# Tuning a minibinder against a LysR family regulator

An arginine on a loop is the landmark of this site, set beside a helical surface that mixes hydrophobic and charged side chains. The target is a LysR family transcriptional regulator from Pseudomonadota, possibly just one domain of it, and the binder is a 77-residue miniprotein.

Target sequence: MIDFKALETLVWVATLRSFHRAAVKLNTTQPAVSQRIAQLETEIGARLLEREKRNVIPTEAGRHVLDYADRLLRLRAEMLH

Starting binder: NRRRNLSPSDEFMIEFAKRRFSSQLEQVRRAKRRGASASEIRAIVEDAIEVIDWFLENFGEDDELYDLRDQFLALIQ

The predicted pose of the binder on its target:
Amino acid sequence: MIDFKALETLVWVATLRSFHRAAVKLNTTQPAVSQRIAQLETEIGARLLEREKRNVIPTEAGRHVLDYADRLLRLRAEMLH
Amino acid sequence: NRRRNLSPSDEFMIEFAKRRFSSQLEQVRRAKRRGASASEIRAIVEDAIEVIDWFLENFGEDDELYDLRDQFLALIQ
Repeated sequence: MIDFKALETLVWVATLRSFHRAAVKLNTTQPAVSQRIAQLETEIGARLLEREKRNVIPTEAGRHVLDYADRLLRLRAEMLH
Repeated sequence: NRRRNLSPSDEFMIEFAKRRFSSQLEQVRRAKRRGASASEIRAIVEDAIEVIDWFLENFGEDDELYDLRDQFLALIQ
């Protein structure tokens, strides 16, 4: 089941291009971030991130999911005020 | 100029980041209106500026990113 925490994790990893920086932002550990991304990828049925040199970047599927995640997270923020 | 060699993936992430920064800016403005502490606001703003500066360094100059950066700075001055 896809949840907001998994989507938020993907957003931060992609935005900061780093699992480590995302873990710091989310106040958690890098293994926890990796596990959450891997579970999300399993649920989606596709890899969402790939490595380009020293950077983490979204795949085509990742860009698609990120666009929807951005919309969902913005709506959630509006709901919670 | 590194900006002229941006891949479609780089372009996507830059535009995505701009949308996220705009949303974050509004969230900080709301928090400030609701009485969030100055130290909390400063921490969020400084984090945002660090990421914006990373984008500017890695992808080149961008007028919209500079504008967002200025708007974040205004919240702590």

The structures and binding effects here may be plausible, but all are predicted and none is measured. Each round makes one mutation in the incumbent, the best binder so far, and compares the two.

## Round 1: F16L

F16, on the binder's first helix, rests against target V11, L66 and D70. With leucine there, computed binding goes down. The variant has no reliable placement on the target, perhaps because leucine cannot cover the same area as a flat ring.

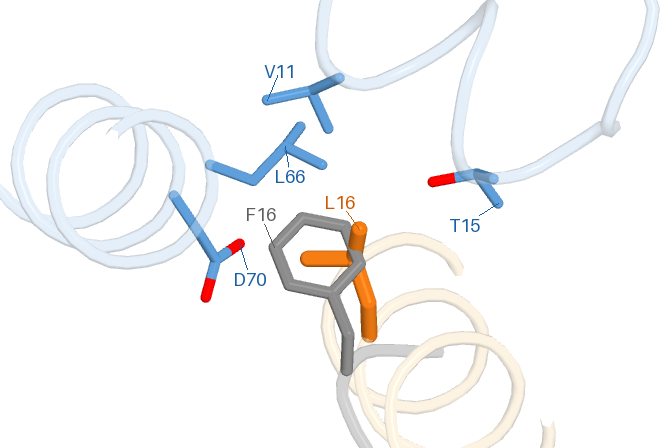
F16L near target V11, L66 and D70, with the old side chain gray, the new one orange and target residues blue. Only one of the repeated predictions is pictured each time, with dashes for its possible hydrogen bonds; the description keeps to bonds found in a majority of the models.

## Round 2: F55Y

F55, on the binder's second helix, only grazes target T15. Tyrosine leaves computed binding about level. Its hydroxyl can account for a new hydrogen bond to the T15 backbone, but that bond may only repay the cost of shedding water. F55 stays.

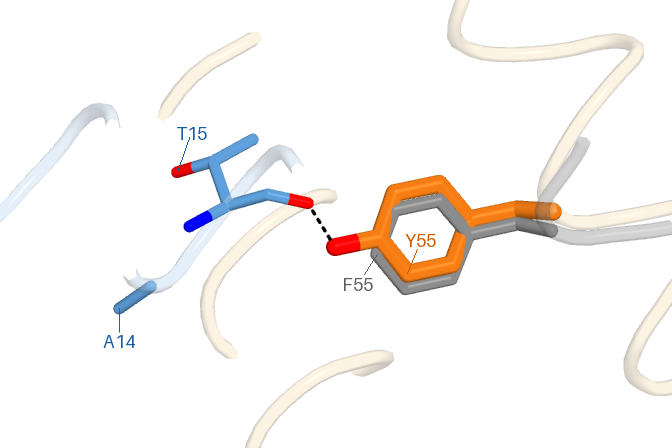
F55Y beside target A14 and T15.

## Round 3: F55I

The same lightly touching phenylalanine becomes isoleucine, which comes out behind in the prediction. No trustworthy complex emerges. Since tyrosine is tolerated, the ring probably matters more than its slim contact with target T15 suggests, possibly by supporting neighbouring binder side chains.

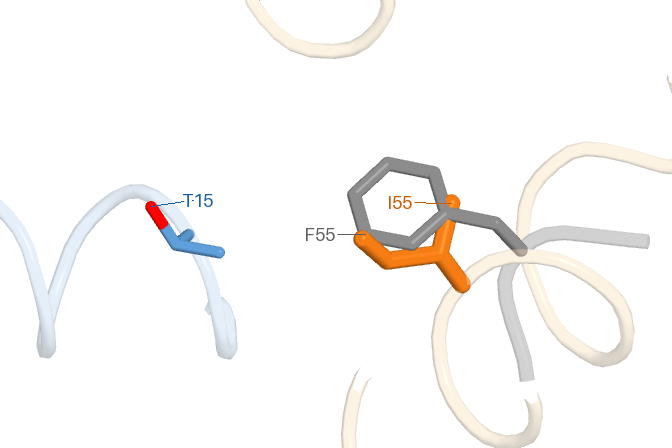
F55I next to target T15.

## Round 4: F16H

Histidine replaces the binder ring lying on target V11, L66 and D70. This variant is expected to be a weaker binder, and its position is uncertain. Histidine is aromatic but smaller and more polar, likely a poor partner for valine and leucine.

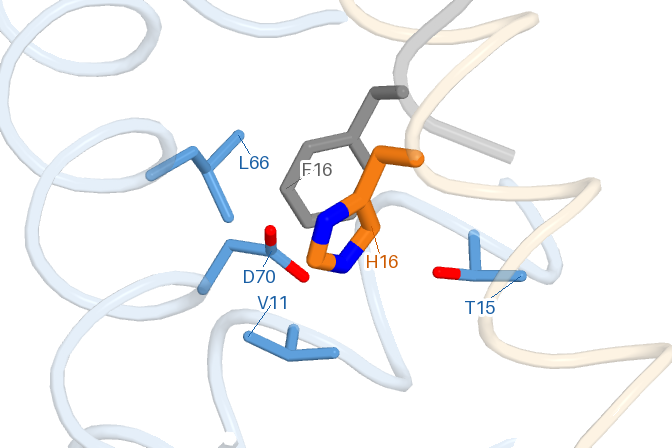
F16H with target V11, L66 and D70.

## Round 5: F16Y

Now binder F16 gains a hydroxyl in that same patch. The prediction is roughly a tie, so phenylalanine remains. Tyrosine keeps all three target partners and adds a hydrogen bond to the L66 backbone. The six-membered ring appears to be what counts.

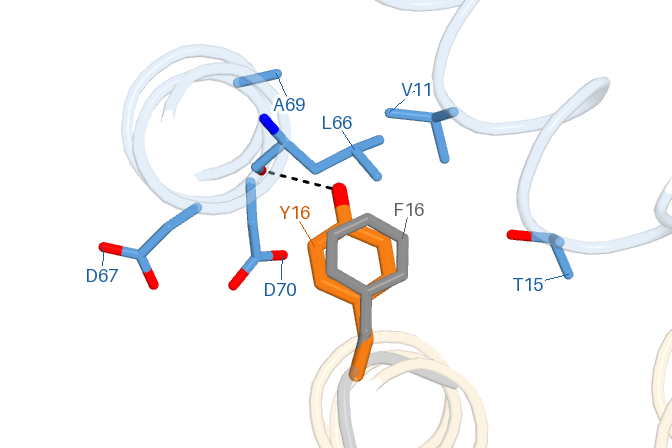
F16Y among target V11, L66, D67 and D70.

## Round 6: S9N

Binder S9, early in the first helix, just brushes target I57, P58 and R63. With asparagine, computed binding goes up, and S9N becomes the incumbent. N9 sits properly against the target's strand residues I57 and P58, so the slightly longer side chain probably closes a gap that serine leaves open.

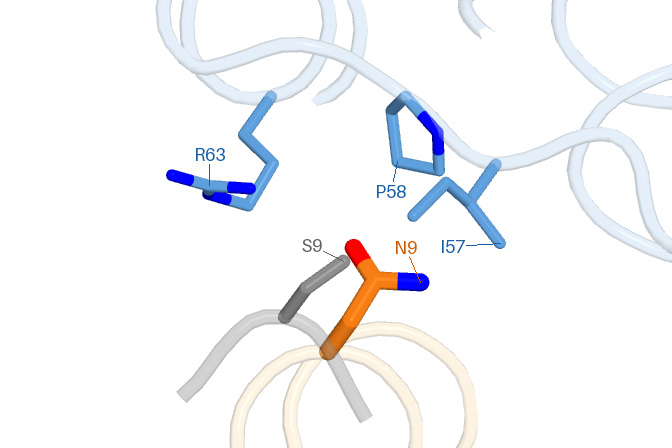
S9N near target I57, P58 and R63.

## Round 7: F59Y

F59, on the binder's second helix, leans on R17, the target's loop arginine. Tyrosine makes no real difference to computed binding and is not kept. It preserves that contact and adds a hydrogen bond to R17, while binder R34 loses one to target H81. The two changes may offset each other.

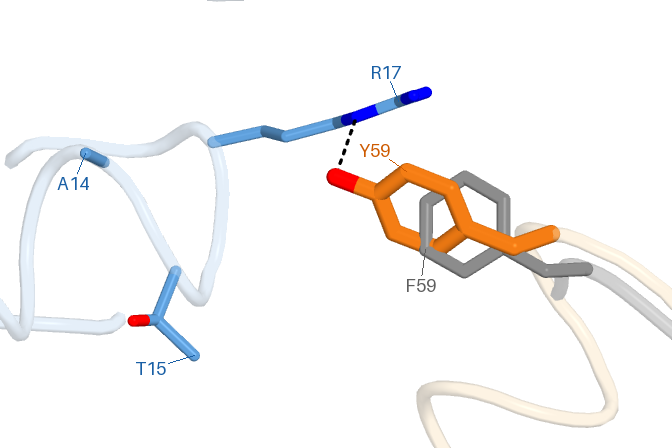
F59Y with target A14, T15 and R17.

## Round 8: S23Q

S23, further along the binder's first helix, lies against target R74. The glutamine variant comes out far behind in the prediction, with no dependable binding geometry. The helices may approach too closely here for a longer side chain.

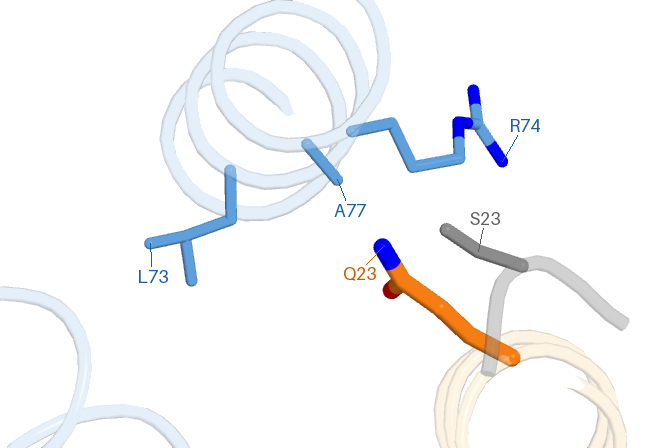
S23Q facing target L73, R74 and A77.

## Round 9: R20M

In the incumbent, binder R20 makes a salt bridge with target D70, hydrogen-bonds to its backbone and lies against both D70 and L73, though it is also near the positive R74. Methionine sends computed binding sharply down. The complex is left unresolved, plausibly because methionine offers length without the charge or hydrogen-bond donors that D70 takes.

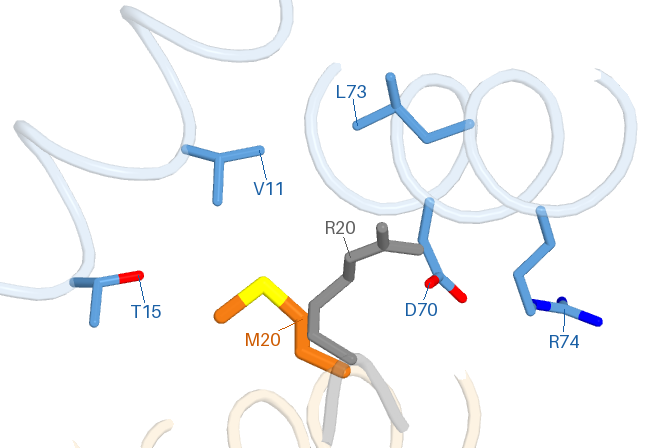
R20M laid onto the earlier design's pose, near target D70, L73 and R74.

## Round 10: F16M

Methionine takes the place of binder F16 against target V11, L66 and D70. Computed binding goes down. M16 still reaches L66 and D70 but loses V11, which binder R20 now touches. Among other shifts, binder M13 leaves target P58 and binder W54 leaves target R17. A flexible chain seems unable to seat the binder as the ring does.

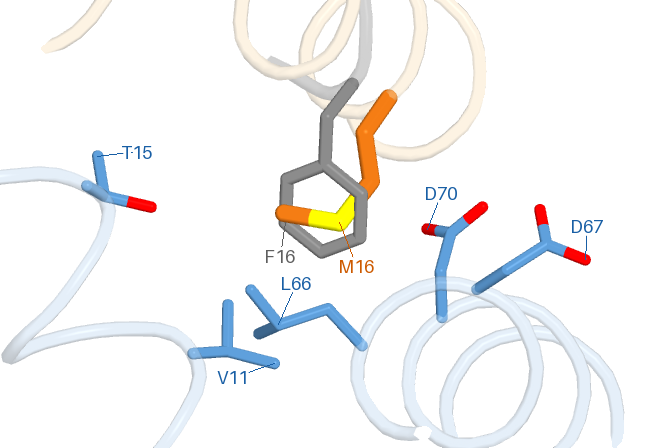
F16M beside target V11, L66 and D70.

## Round 11: F16L

Leucine again replaces the ring on target V11, L66 and D70, this time with N9 present in the binder. It comes out behind in the prediction and again lacks a credible placement. The better fit at position 9 apparently cannot make up for the missing ring.

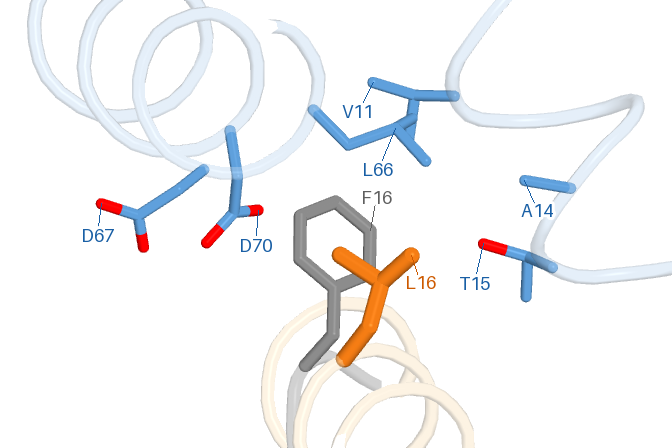
F16L with target V11, L66, D67 and D70.

## Round 12: R20Y

Tyrosine replaces the binder arginine that pairs with target D70 and touches L73. The result is expected to be a much weaker binder, and its orientation cannot be pinned down. Both neutral replacements fare badly, which points to the charge pair with D70.

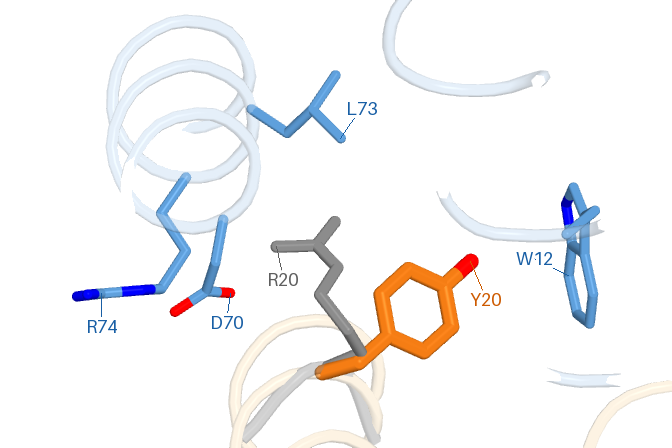
R20Y laid onto the earlier design's pose, near target D70, L73 and R74.

## Round 13: D10Q

Binder D10, on the first helix, forms a salt bridge with target R17. With glutamine, computed binding drops steeply and no convincing complex is found. A neutral amide can hydrogen-bond but cannot balance arginine's charge, which is the likely problem.

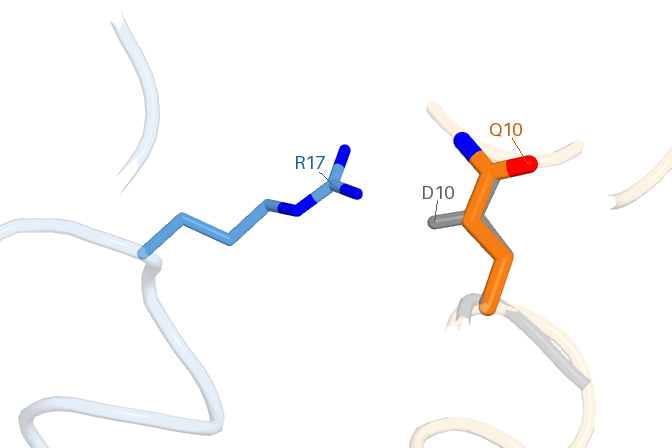
D10Q laid onto the earlier design's pose, beside target R17.

## Round 14: R19S

R19, on the binder's first helix, forms salt bridges with both target D67 and D70. Serine comes out behind in the prediction. S19 hydrogen-bonds to target D70 and R74, and its backbone also bonds to R74, but these seem a poor trade for two charge pairs. Binder F12 also loses target D67, and binder R34 loses target H81.

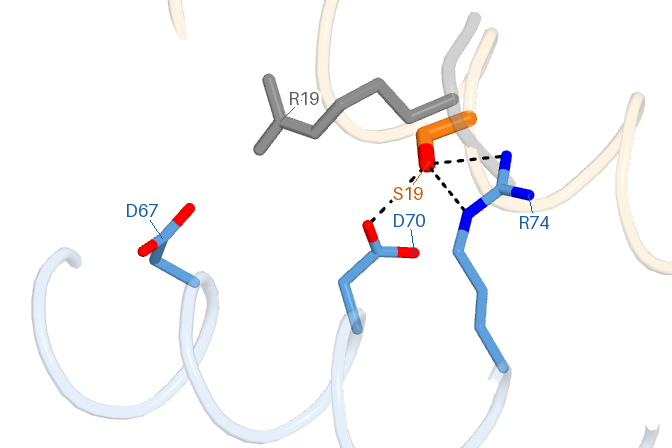
R19S with target D67, D70 and R74.

## Round 15: M13K

Binder M13, on the first helix, nestles against target A14, T15 and P58. The lysine variant is expected to be a far weaker binder and has no well-defined position. Lysine is similarly long and flexible, but it probably pushes a charge into a largely nonpolar hollow.

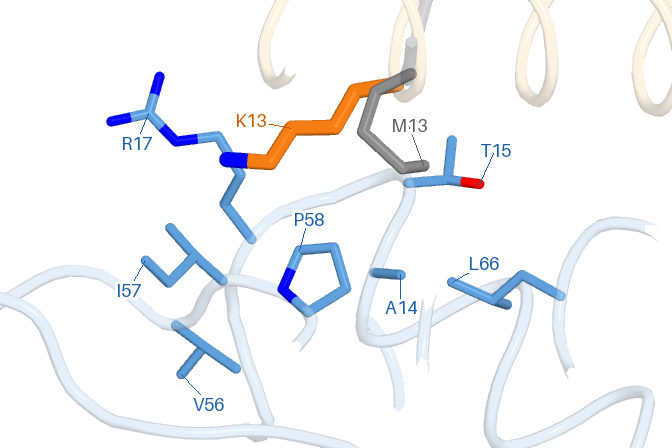
M13K among target A14, T15, P58 and L66.

## Round 16: N9H

Histidine replaces the binder asparagine resting on target I57 and P58. Computed binding falls a long way, and the model cannot settle on a complex. This spot may have a narrow size window, with serine too short and a rigid ring too bulky.

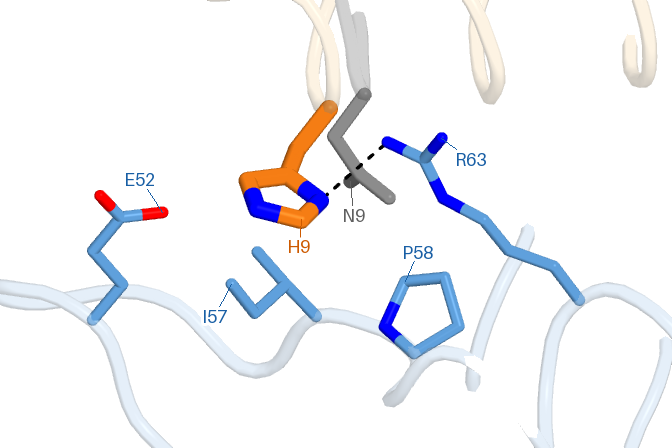
N9H near target E52, I57, P58 and R63.

## Round 17: D47E

D47, on the binder's second helix, has only marginal contact with target K25 in the incumbent. With glutamate, computed binding goes down. E47 does make a salt bridge to K25, and binder E50 gains one to target R21. However, binder D10 loses its bridge to target R17, and binder R20 no longer lies against target D70. Reaching the peripheral lysine may pull the binder off more valuable contacts.

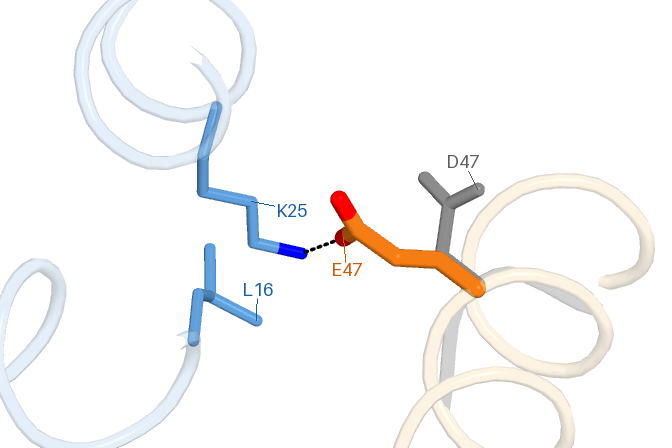
D47E near target L16 and K25, with the old binder laid onto the new pose.

## Round 18: F59M

Methionine replaces the binder ring that leans on target R17. It finishes far behind in the prediction, without a reliable docked arrangement. Phenylalanine and tyrosine both offer an aromatic face, so a cation–π interaction with the arginine may be what methionine lacks.

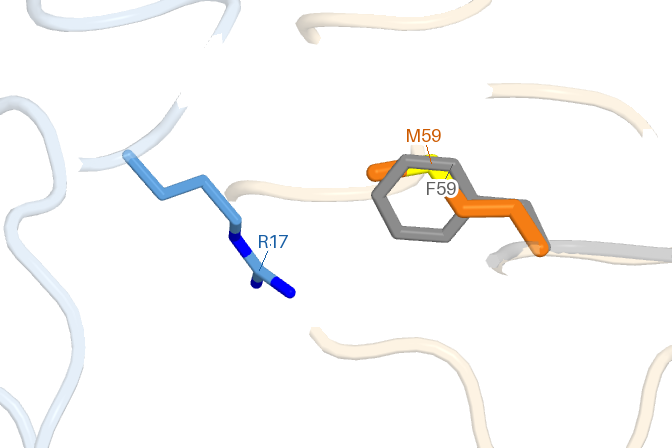
F59M laid onto the earlier design's pose, next to target R17.

## Round 19: W54F

In the incumbent, W54 on the binder's second helix contacts target L16 and R17. With phenylalanine, computed binding goes up by a large margin, and the mutation is kept. F54 holds on to L16 and now touches target R21 instead of R17. The smaller ring may let the helix settle more comfortably, though the contacts alone don't explain so large a gain.

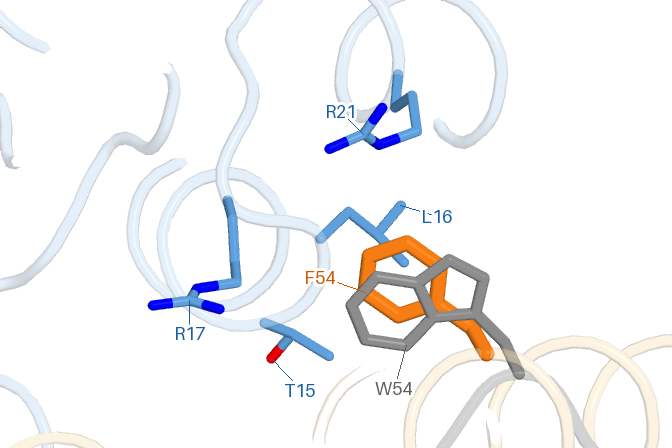
W54F with target L16, R17 and R21.

## The resulting design

The best design overall is S9N/W54F. It is expected to be a much stronger binder than the start, and its interface is modelled with confidence.

Final binder: NRRRNLSPNDEFMIEFAKRRFSSQLEQVRRAKRRGASASEIRAIVEDAIEVIDFFLENFGEDDELYDLRDQFLALIQ

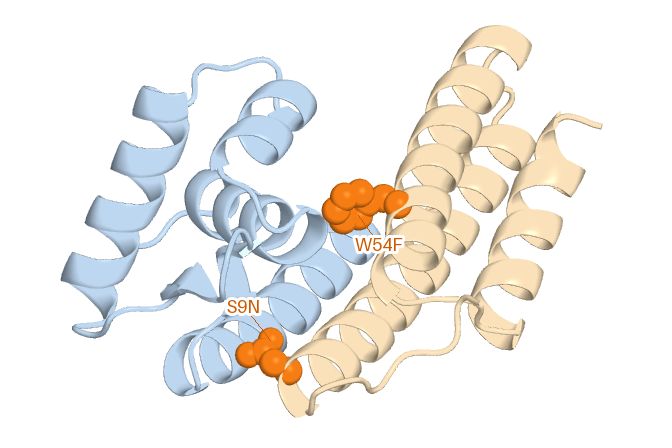
The final complex, with the target pale blue, the binder pale orange and the side chains that differ from the start as orange spheres.

## What this target wants

The predictions favor a hydrophobic centre on the binder's first helix: phenylalanine or tyrosine at 16 against target V11 and L66, and methionine rather than lysine at 13 against target A14 and P58. Around it they favor matched charges, with binder D10 on target R17 and binder R19 and R20 on the target's acidic D67/D70 patch.

At the edges, size seems decisive. Asparagine suits binder position 9, where it also hydrogen-bonds to the target's P58 backbone in the final model, and serine does far better than glutamine at 23. The second helix does best with aromatics: phenylalanine at 54 against target L16 and R21, and phenylalanine or tyrosine at 55 and 59, against target T15 and R17 respectively.

The predictions argue against swapping the rings at 16, 55 and 59 for aliphatic chains, neutralizing those paired charges, or adding more bulk at 9 and 23. They also give little reason to chase polar contacts for their own sake: three tyrosine hydrogen bonds bring no computed gain, and the salt bridge from E47 comes with a net loss.